Side-chain changes in a minibinder against cytochrome c

The starting design was a helical minibinder of 74 residues, modelled with its second and third helices lying against a cytochrome c from Alcanivoracaceae. Every structure and every change in binding described here was computed, and none was confirmed by measurement.

Target sequence: MKKVSLLIPVLAAGLLSACGKGPNEAAEYRESVFKATAWHFGTLGAMAKGEQPFDQAVFEEKAGIVADLSRLPWEGFTDAGSADGSHAKPAIWENRADFEGKAQDFQDAAAELAEMAGGADQQALFAQVGKVGETCRACHTEYRER

Starting binder: SAKEQALAFLEAEFQKVQKVINNTDDNDKINAADDKFAADAPEAMERFAGDDPEVQQAITKFYFKKLFDYIKFQ

Backbone model:
């Protein structure tokens, strides 16, 4: 491979992502936070499905991480221009109060899961994992493109 | 068996959700169908599982698999 080819991809990536794409940066931020959330919530889901043995310490750690991440993506929903090239539907900005209510439902459910993780029995924990997942579903139905 | 009956019930109810999703763009109808399915897991527990942990686990696994497939965080 030529030296120029290696430099061109790096420079082209930097130039293509140049500062004139502010709404794209907001979308990249929130999508990155959601991907991190999915990674950790996926471990909780695997325990609930019985695909992984229940581990109290791992459950507590992941529940705490999900709760922390649940507060982060919302500042990335800046204006309707940030929907371009992302999975976010323009309906978010047409129904902002409903979107923010669903975002709060997710945050509340995730916080409750983290609070329960140290003391509740396994069946109660899995029920709350289901509740967190249902808040994700409800928002995705209205506001996420496939 | 009770396990087979529980899974057949849940599969039939899930197919109803899929029909709604495939035949409307009305998000209120889609959410109502999804909410109904979320209630079907405890109904299957009451009707089919009793105290049998194998049936309980099968119902739980079915429900969470469908839920996580739907939300597709990735």
């Amino acid at each position: 491979m030529k030296k120029v080819s290696l430099l061109i991809p790096v420079l082209a990536a930097g130039l293509l992502s140049a500062c004139g794409k502010g709404p794209n940066e907001a979308a990249e931020y929130r999508e990155s936070v959601f991907k991190a959330t999915a990674w950790h919530f996926g471990t909780l889901g695997a325990m609930a499905k019985g695909e992984q043995p229940f581990d109290q310490a791992v459950f507590e750690e992941k529940a705490g991480i999900v709760a922390d991440l649940s507060r982060l993506p919302w500042e990335g929903f800046t204006d309707a221009g940030s929907a371009d090239g992302s999975h976010a539907k323009p309906a978010i900005w047409e129904n902002r109060a409903d979107f923010e209510g669903k975002a709060q439902d997710f945050q509340d459910a995730a916080a409750e899961l983290a609070e329960m993780a140290g003391g509740a029995d396994q069946q109660a924990l899995f029920a709350q994992v289901g509740k967190v997942g249902e808040t994700c579903r409800a928002c995705h139905t209205e506001y996420r493109e496939r | 068996s009770a396990k087979e009956q529980a899974l057949a019930f849940l599969e039939a109810e899930f197919q109803k959700v899929q029909k709604v999703i495939n035949n409307t763009d009305d998000n209120d109808k889609i959410n109502a169908a999804d909410d109904k399915f979320a209630a079907d897991a405890p109904e299957a527990m009451e009707r089919f599982a009793g105290d049998d942990p194998e049936v309980q686990q099968a119902i739980t696994k079915f429900y969470f698999k469908k839920l996580f497939d739907y939300i597709k965080f990735q």

Binder helix 2 presented a mostly polar face. Its Asn27, Ile30 and Asn31 rested on target Thr141, while its Asp34 and Asp35 formed salt bridges with target Arg137. Helix 3 was more hydrophobic, setting Phe64 and Phe68 against the region around target Gly45 and Ala48, and Leu67, Tyr70 and Ile71 against the same arginine. Each variant was built on, and compared with, the best design so far, called the incumbent.

In a phrase, the prediction for Asn27Asp was far worse. On binder helix 2, Asn27 had touched target Thr141 and hydrogen-bonded to target Glu142, but the variant could not be placed reliably on the target. Aspartate cannot donate a hydrogen bond as the amide does, and its negative charge probably repelled the glutamate.

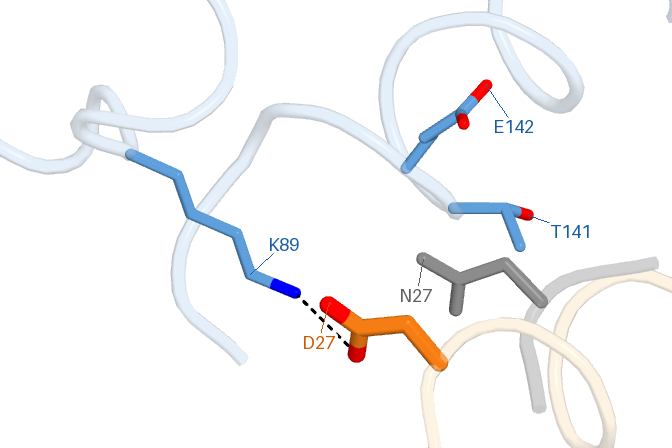
Asn27Asp with target Lys89, Thr141 and Glu142, showing the old side chain in gray, the new one in orange and target residues in blue. The close-ups each come from a single predicted structure, whose polar contacts are dashed; the text counts only contacts that most of the models share.

The predicted binding outcome for Phe64Leu, set against the incumbent, was a wash. The helix 3 phenylalanine had covered target Ala48, Lys49, Phe126, Val129 and Gly130, whereas leucine reached only Ala48. Elsewhere, binder Asn27 lost its packing, but binder Asp34 and Thr60 gained hydrogen bonds to target Thr141 and Gln123, respectively. These shifts may have offset one another, and the mutation was not adopted.

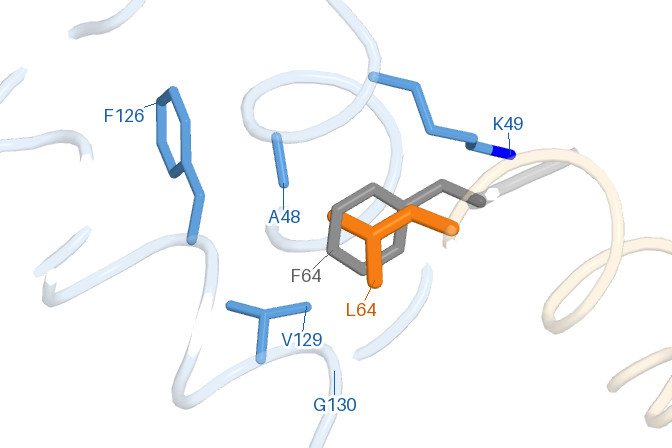
Phe64Leu with target Ala48, Lys49, Phe126, Val129 and Gly130.

With Ala38Ile in the binder, affinity was expected to fall. Ala38, on helix 2, had only grazed target Glu134, and the variant had no dependable bound arrangement. A bulkier, beta-branched side chain may have crowded the site or suited the helix less well.

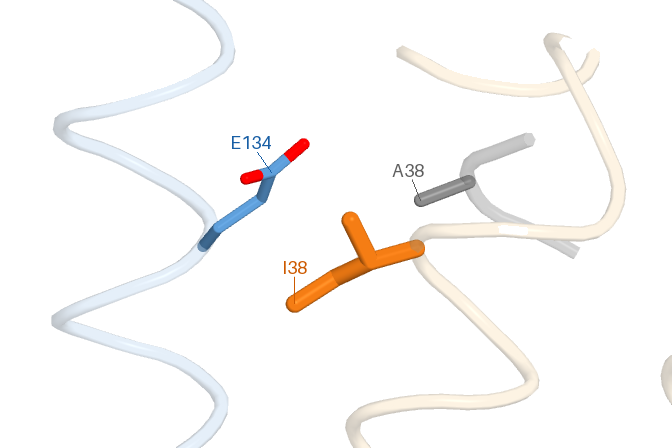
Ala38Ile beside target Glu134.

Swapped into the incumbent, Lys72Trp severely impaired predicted binding. Lys72, on binder helix 3, had made no lasting contact with the target, and the variant's placement was uncertain, so the contacts did not explain the loss.

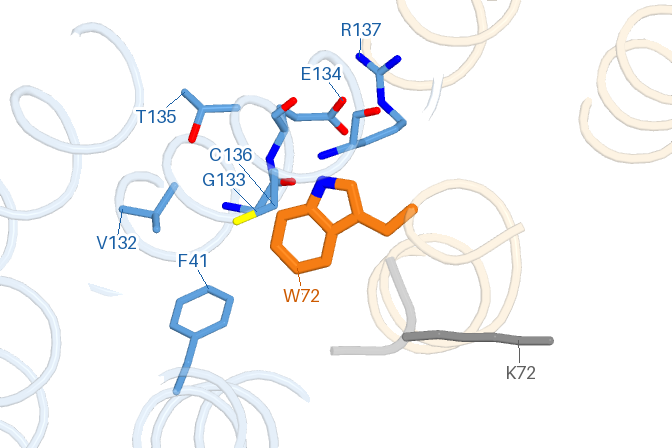
Lys72Trp, laid onto the earlier design's pose, with target Phe41 and Val132 through Arg137.

The computed verdict on Asp34Val/Tyr70Val was, in short, much worse. Binder Asp34 had formed a salt bridge with target Arg137, while binder Tyr70 had lain against that arginine and hydrogen-bonded to target Thr141. No convincing complex emerged for the variant. Valine offers neither a charge nor a hydroxyl and has little reach, but the damage could not be assigned to either mutation alone.

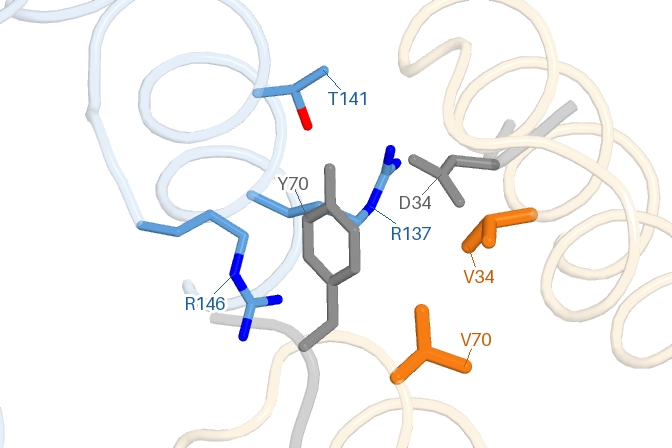
Asp34Val/Tyr70Val with target Arg137, Thr141 and Arg146.

For Leu67Val, the modelled outcome relative to the incumbent was a large loss. Leu67 had extended from binder helix 3 to target Gly133, Glu134 and Arg137, and with valine the binder found no well-defined seat. Glycine leaves a shallow hollow on a helix surface, which leucine could presumably fill and the shorter valine could not.

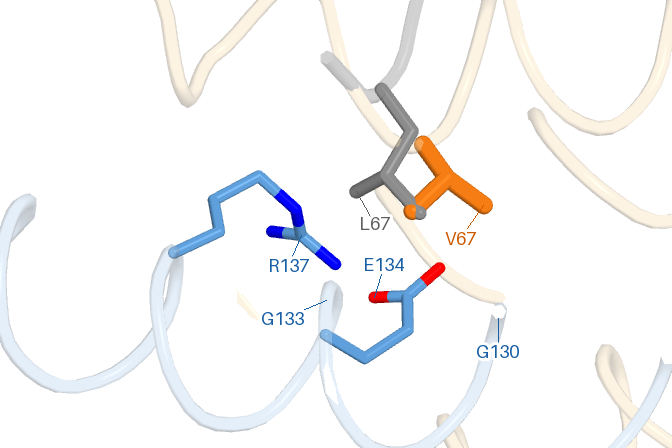
Leu67Val with target Gly130, Gly133, Glu134 and Arg137.

A binder carrying Asn27Tyr/Phe73Asp was predicted to hold its affinity roughly steady. Tyr27 kept the packing on target Thr141 and Glu142 and hydrogen-bonded to target Lys89 instead of Glu142, while binder Asn31 lost its contacts with Thr141 and Glu142. At the end of binder helix 3, Phe73 had merely brushed target Phe34 and Ala38, and aspartate made no stable contact. Gains and losses may have balanced, and neither mutation was kept.

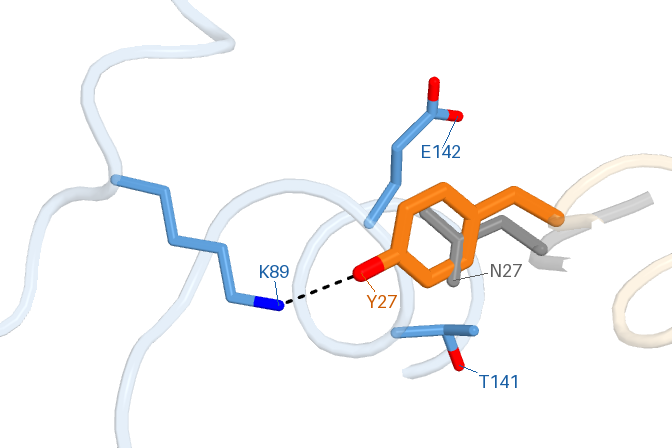
Asn27Tyr with target Lys89, Thr141 and Glu142.

Introduced into the incumbent, Ile71Met sharply weakened computed binding. Ile71, on binder helix 3, had nestled against target Cys136 and Arg137, whereas the variant gave no trustworthy binding geometry. Methionine is also hydrophobic but is longer and more flexible, which suggested that shape mattered here.

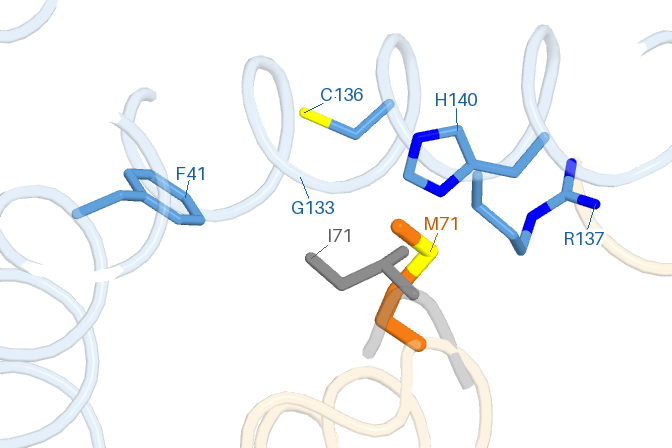
Ile71Met with target Phe41, Gly133, Cys136, Arg137 and His140.

Summed up briefly, Asp34Trp was predicted to be far better. Tryptophan gave up the salt bridge from binder helix 2 to target Arg137 but still lay against that residue. One turn away, binder Asn31 lost its hydrogen bond to target Glu142 and gained others: to target Thr141, to the backbone of target Ala138, and from its own backbone to Arg137. A broad aromatic ring suits the flat, positively charged end of arginine, and binder Asp35 remained available as a counter-charge. The gain plausibly came from that pairing together with the resettled Asn31. This variant became the incumbent.

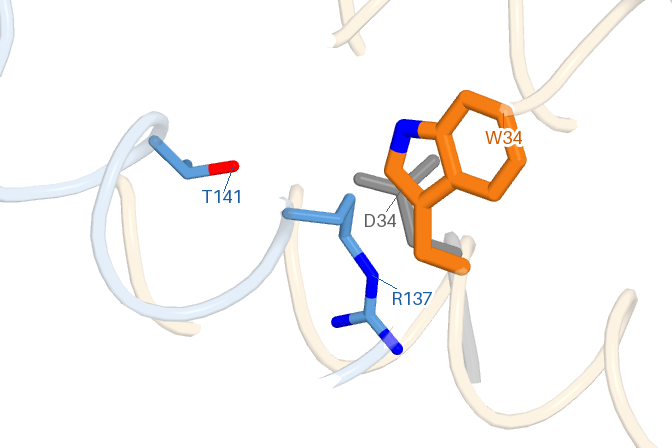
Asp34Trp with target Arg137 and Thr141.

Against the new incumbent, the predicted result of Asn31Tyr was a heavy loss. On binder helix 2, tyrosine still touched target Ala138 and Thr141 and bonded to the Ala138 backbone, but the hydrogen bonds to target Arg137 and Thr141 disappeared. A compact amide can donate and accept hydrogen bonds at close range, and the long phenol apparently could not serve the same network. A new bond from binder Asn27 to target Glu142 did not make up the difference.

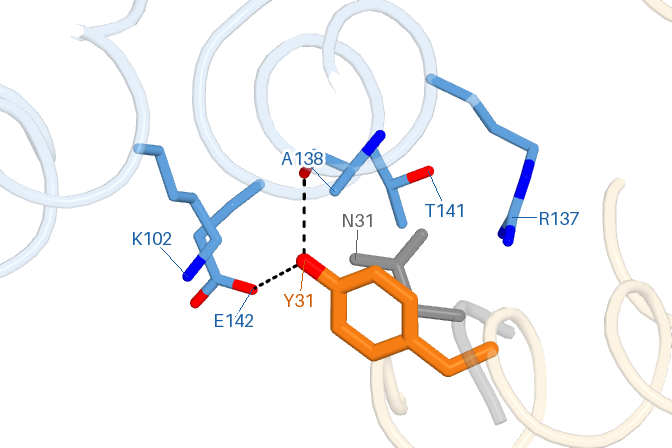
Asn31Tyr with target Lys102, Arg137, Ala138, Thr141 and Glu142.

If the binder carried Gln5Glu, its affinity was expected to stay about level. The position lay on helix 1, and neither side chain engaged the target in a sustained way, so the added charge probably had little to act on. The incumbent stood.

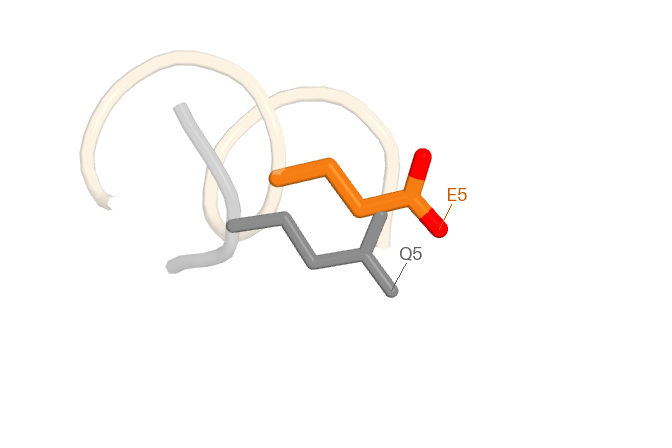
Gln5Glu, with no target residue near enough to be drawn.

Placed in the incumbent, Trp34Glu greatly reduced modelled binding. Glutamate touched target Arg137, restored a salt bridge to it and hydrogen-bonded to target Thr141, yet binder Asn31 lost the bonds it had acquired alongside tryptophan. With both acidic residues ranking well below tryptophan, a broad ring and a well-seated Asn31 seemed to be worth more than charge pairing at this position.

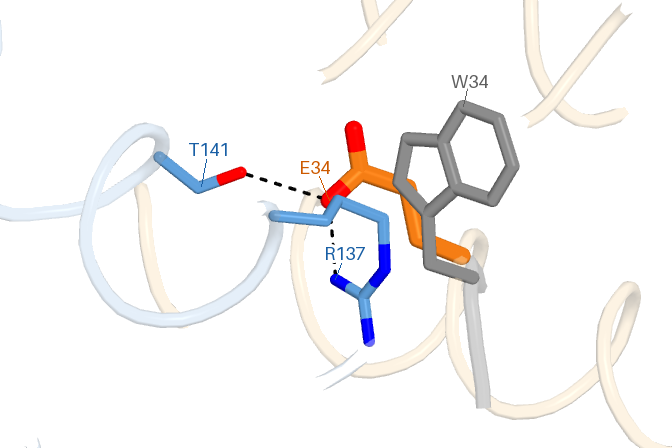
Trp34Glu with target Arg137 and Thr141.

In a word, the prediction for Leu67Glu was worse. Glutamate stayed against target Gly133 and hydrogen-bonded to the backbone of target Glu134, but lacked leucine's contact with target Arg137. Binder Tyr63 also lost its bond to Glu134, and binder Ile71 its contacts with target Cys136 and His140. Like the valine result, this suggested a site that favored both the reach and the nonpolar character of leucine.

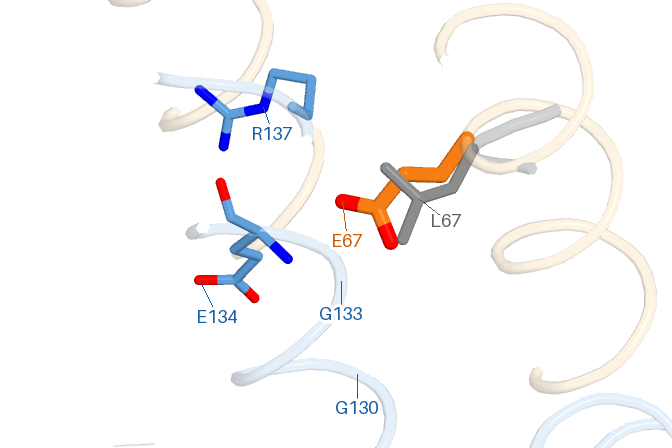
Leu67Glu with target Gly130, Gly133, Glu134 and Arg137.

The computed outcome for Lys61Trp, compared with the incumbent, was a loss. On binder helix 3, the old and new side chains both leaned on target Lys49, so the contacts offered no explanation.

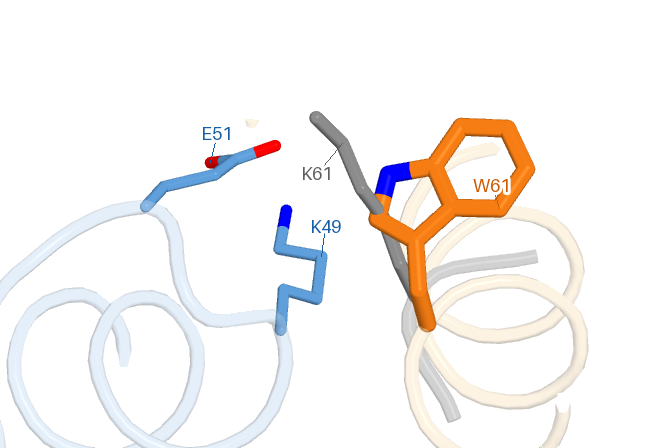
Lys61Trp with target Lys49 and Glu51.

With Phe73Asn/Gln74Asn at the binder's C-terminus, affinity was predicted to rise. Neither original residue had held a persistent target contact in the incumbent. Asn73 now lightly touched target Arg146, and Asn74 hydrogen-bonded through its backbone to target Arg144. Small polar residues may have suited this charged target loop, although neither mutation was tested alone. Both were carried forward with Trp34.

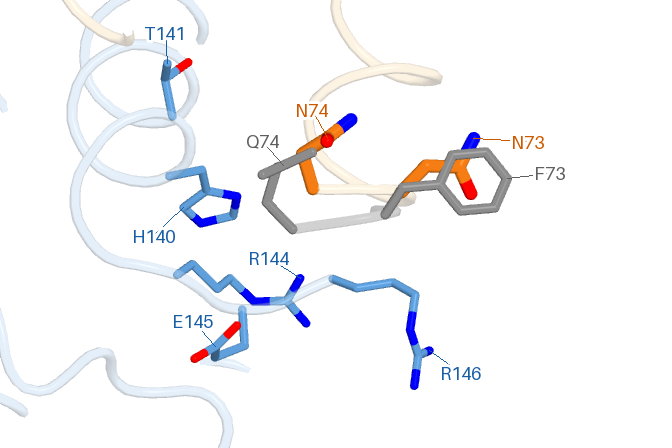
Phe73Asn/Gln74Asn with target His140, Thr141, Arg144, Glu145 and Arg146.

Swapped into this incumbent, Phe64Leu improved predicted binding and was kept. Leucine retained target Ala48 and Lys49 and released target Phe126, Val129 and Gly130. Its helix 3 neighbors took up part of that surface, with Leu67 gaining target Gly130 and Glu134, and Phe68 gaining target Val129. The smaller side chain may have let the helix settle more snugly. Because the same mutation had been neutral in the starting design, its benefit appeared to depend on the changes made since.

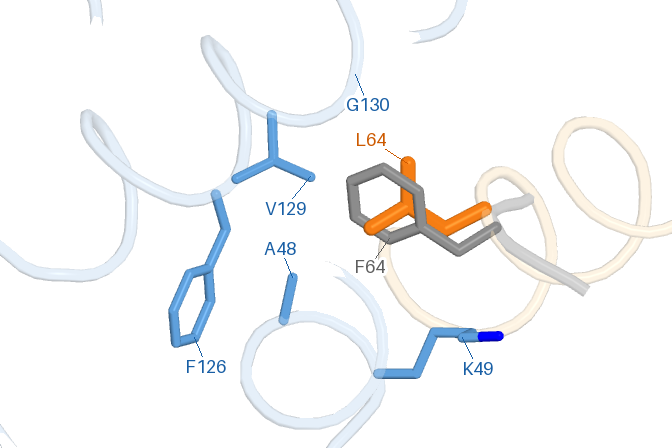
Phe64Leu with target Ala48, Lys49, Phe126, Val129 and Gly130.

The one-word prediction for Lys65Arg was neutral. On binder helix 3, lysine had just skimmed target Lys49, while arginine formed a salt bridge with target Glu51. Ion pairs at the edge of an interface compete with water, which may be why this one added little. The mutation was left out.

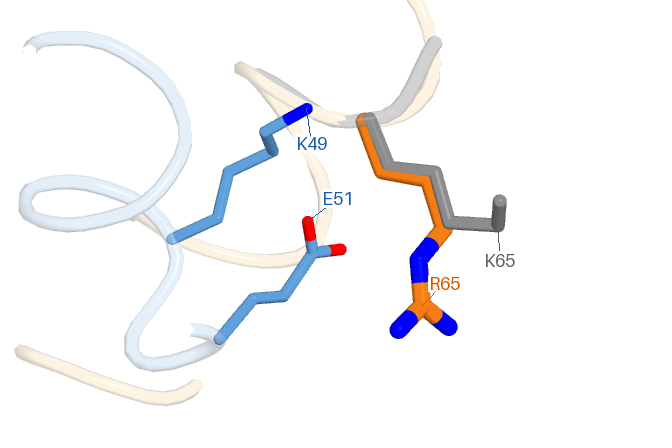
Lys65Arg with target Lys49 and Glu51.

The best design overall was Asp34Trp/Phe64Leu/Phe73Asn/Gln74Asn. Its interface was modelled with confidence, and its predicted binding was far better than that of the start.

Final binder: SAKEQALAFLEAEFQKVQKVINNTDDNDKINAAWDKFAADAPEAMERFAGDDPEVQQAITKFYLKKLFDYIKNN

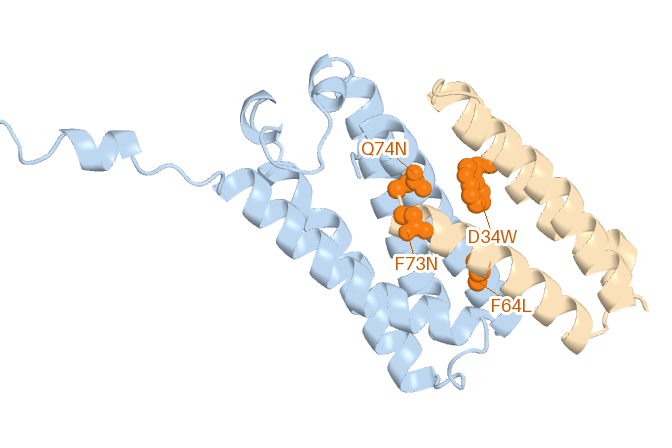
The whole final complex, with the target in pale blue, the binder in pale orange and the side chains that differ from the start as orange spheres.

Taken together, the predictions favored a binder that surrounded target Arg137 and Thr141. On binder helix 2, that meant a large aromatic at position 34, a compact hydrogen-bonding amide at 31, an uncharged residue at 27 and a small one at 38. On helix 3, it meant closely fitted hydrophobic side chains, leucine at 67 and isoleucine at 71, with Tyr70 bonding to target Thr141 and Phe68 covering target Phe41 and Gly45. Asparagines at binder positions 73 and 74 were favored as a pair, and leucine at 64 once the other changes were present.

The predictions argued against acidic residues at binder positions 27, 34 and 67, added bulk at 31 and 38, tryptophan at 61 and 72, and valines at 34 and 70 together. They also disfavored the seemingly mild swaps to valine at 67 and methionine at 71. On this target, they rewarded close fit and the hydrogen bonds around binder Asn31 more than additional salt bridges.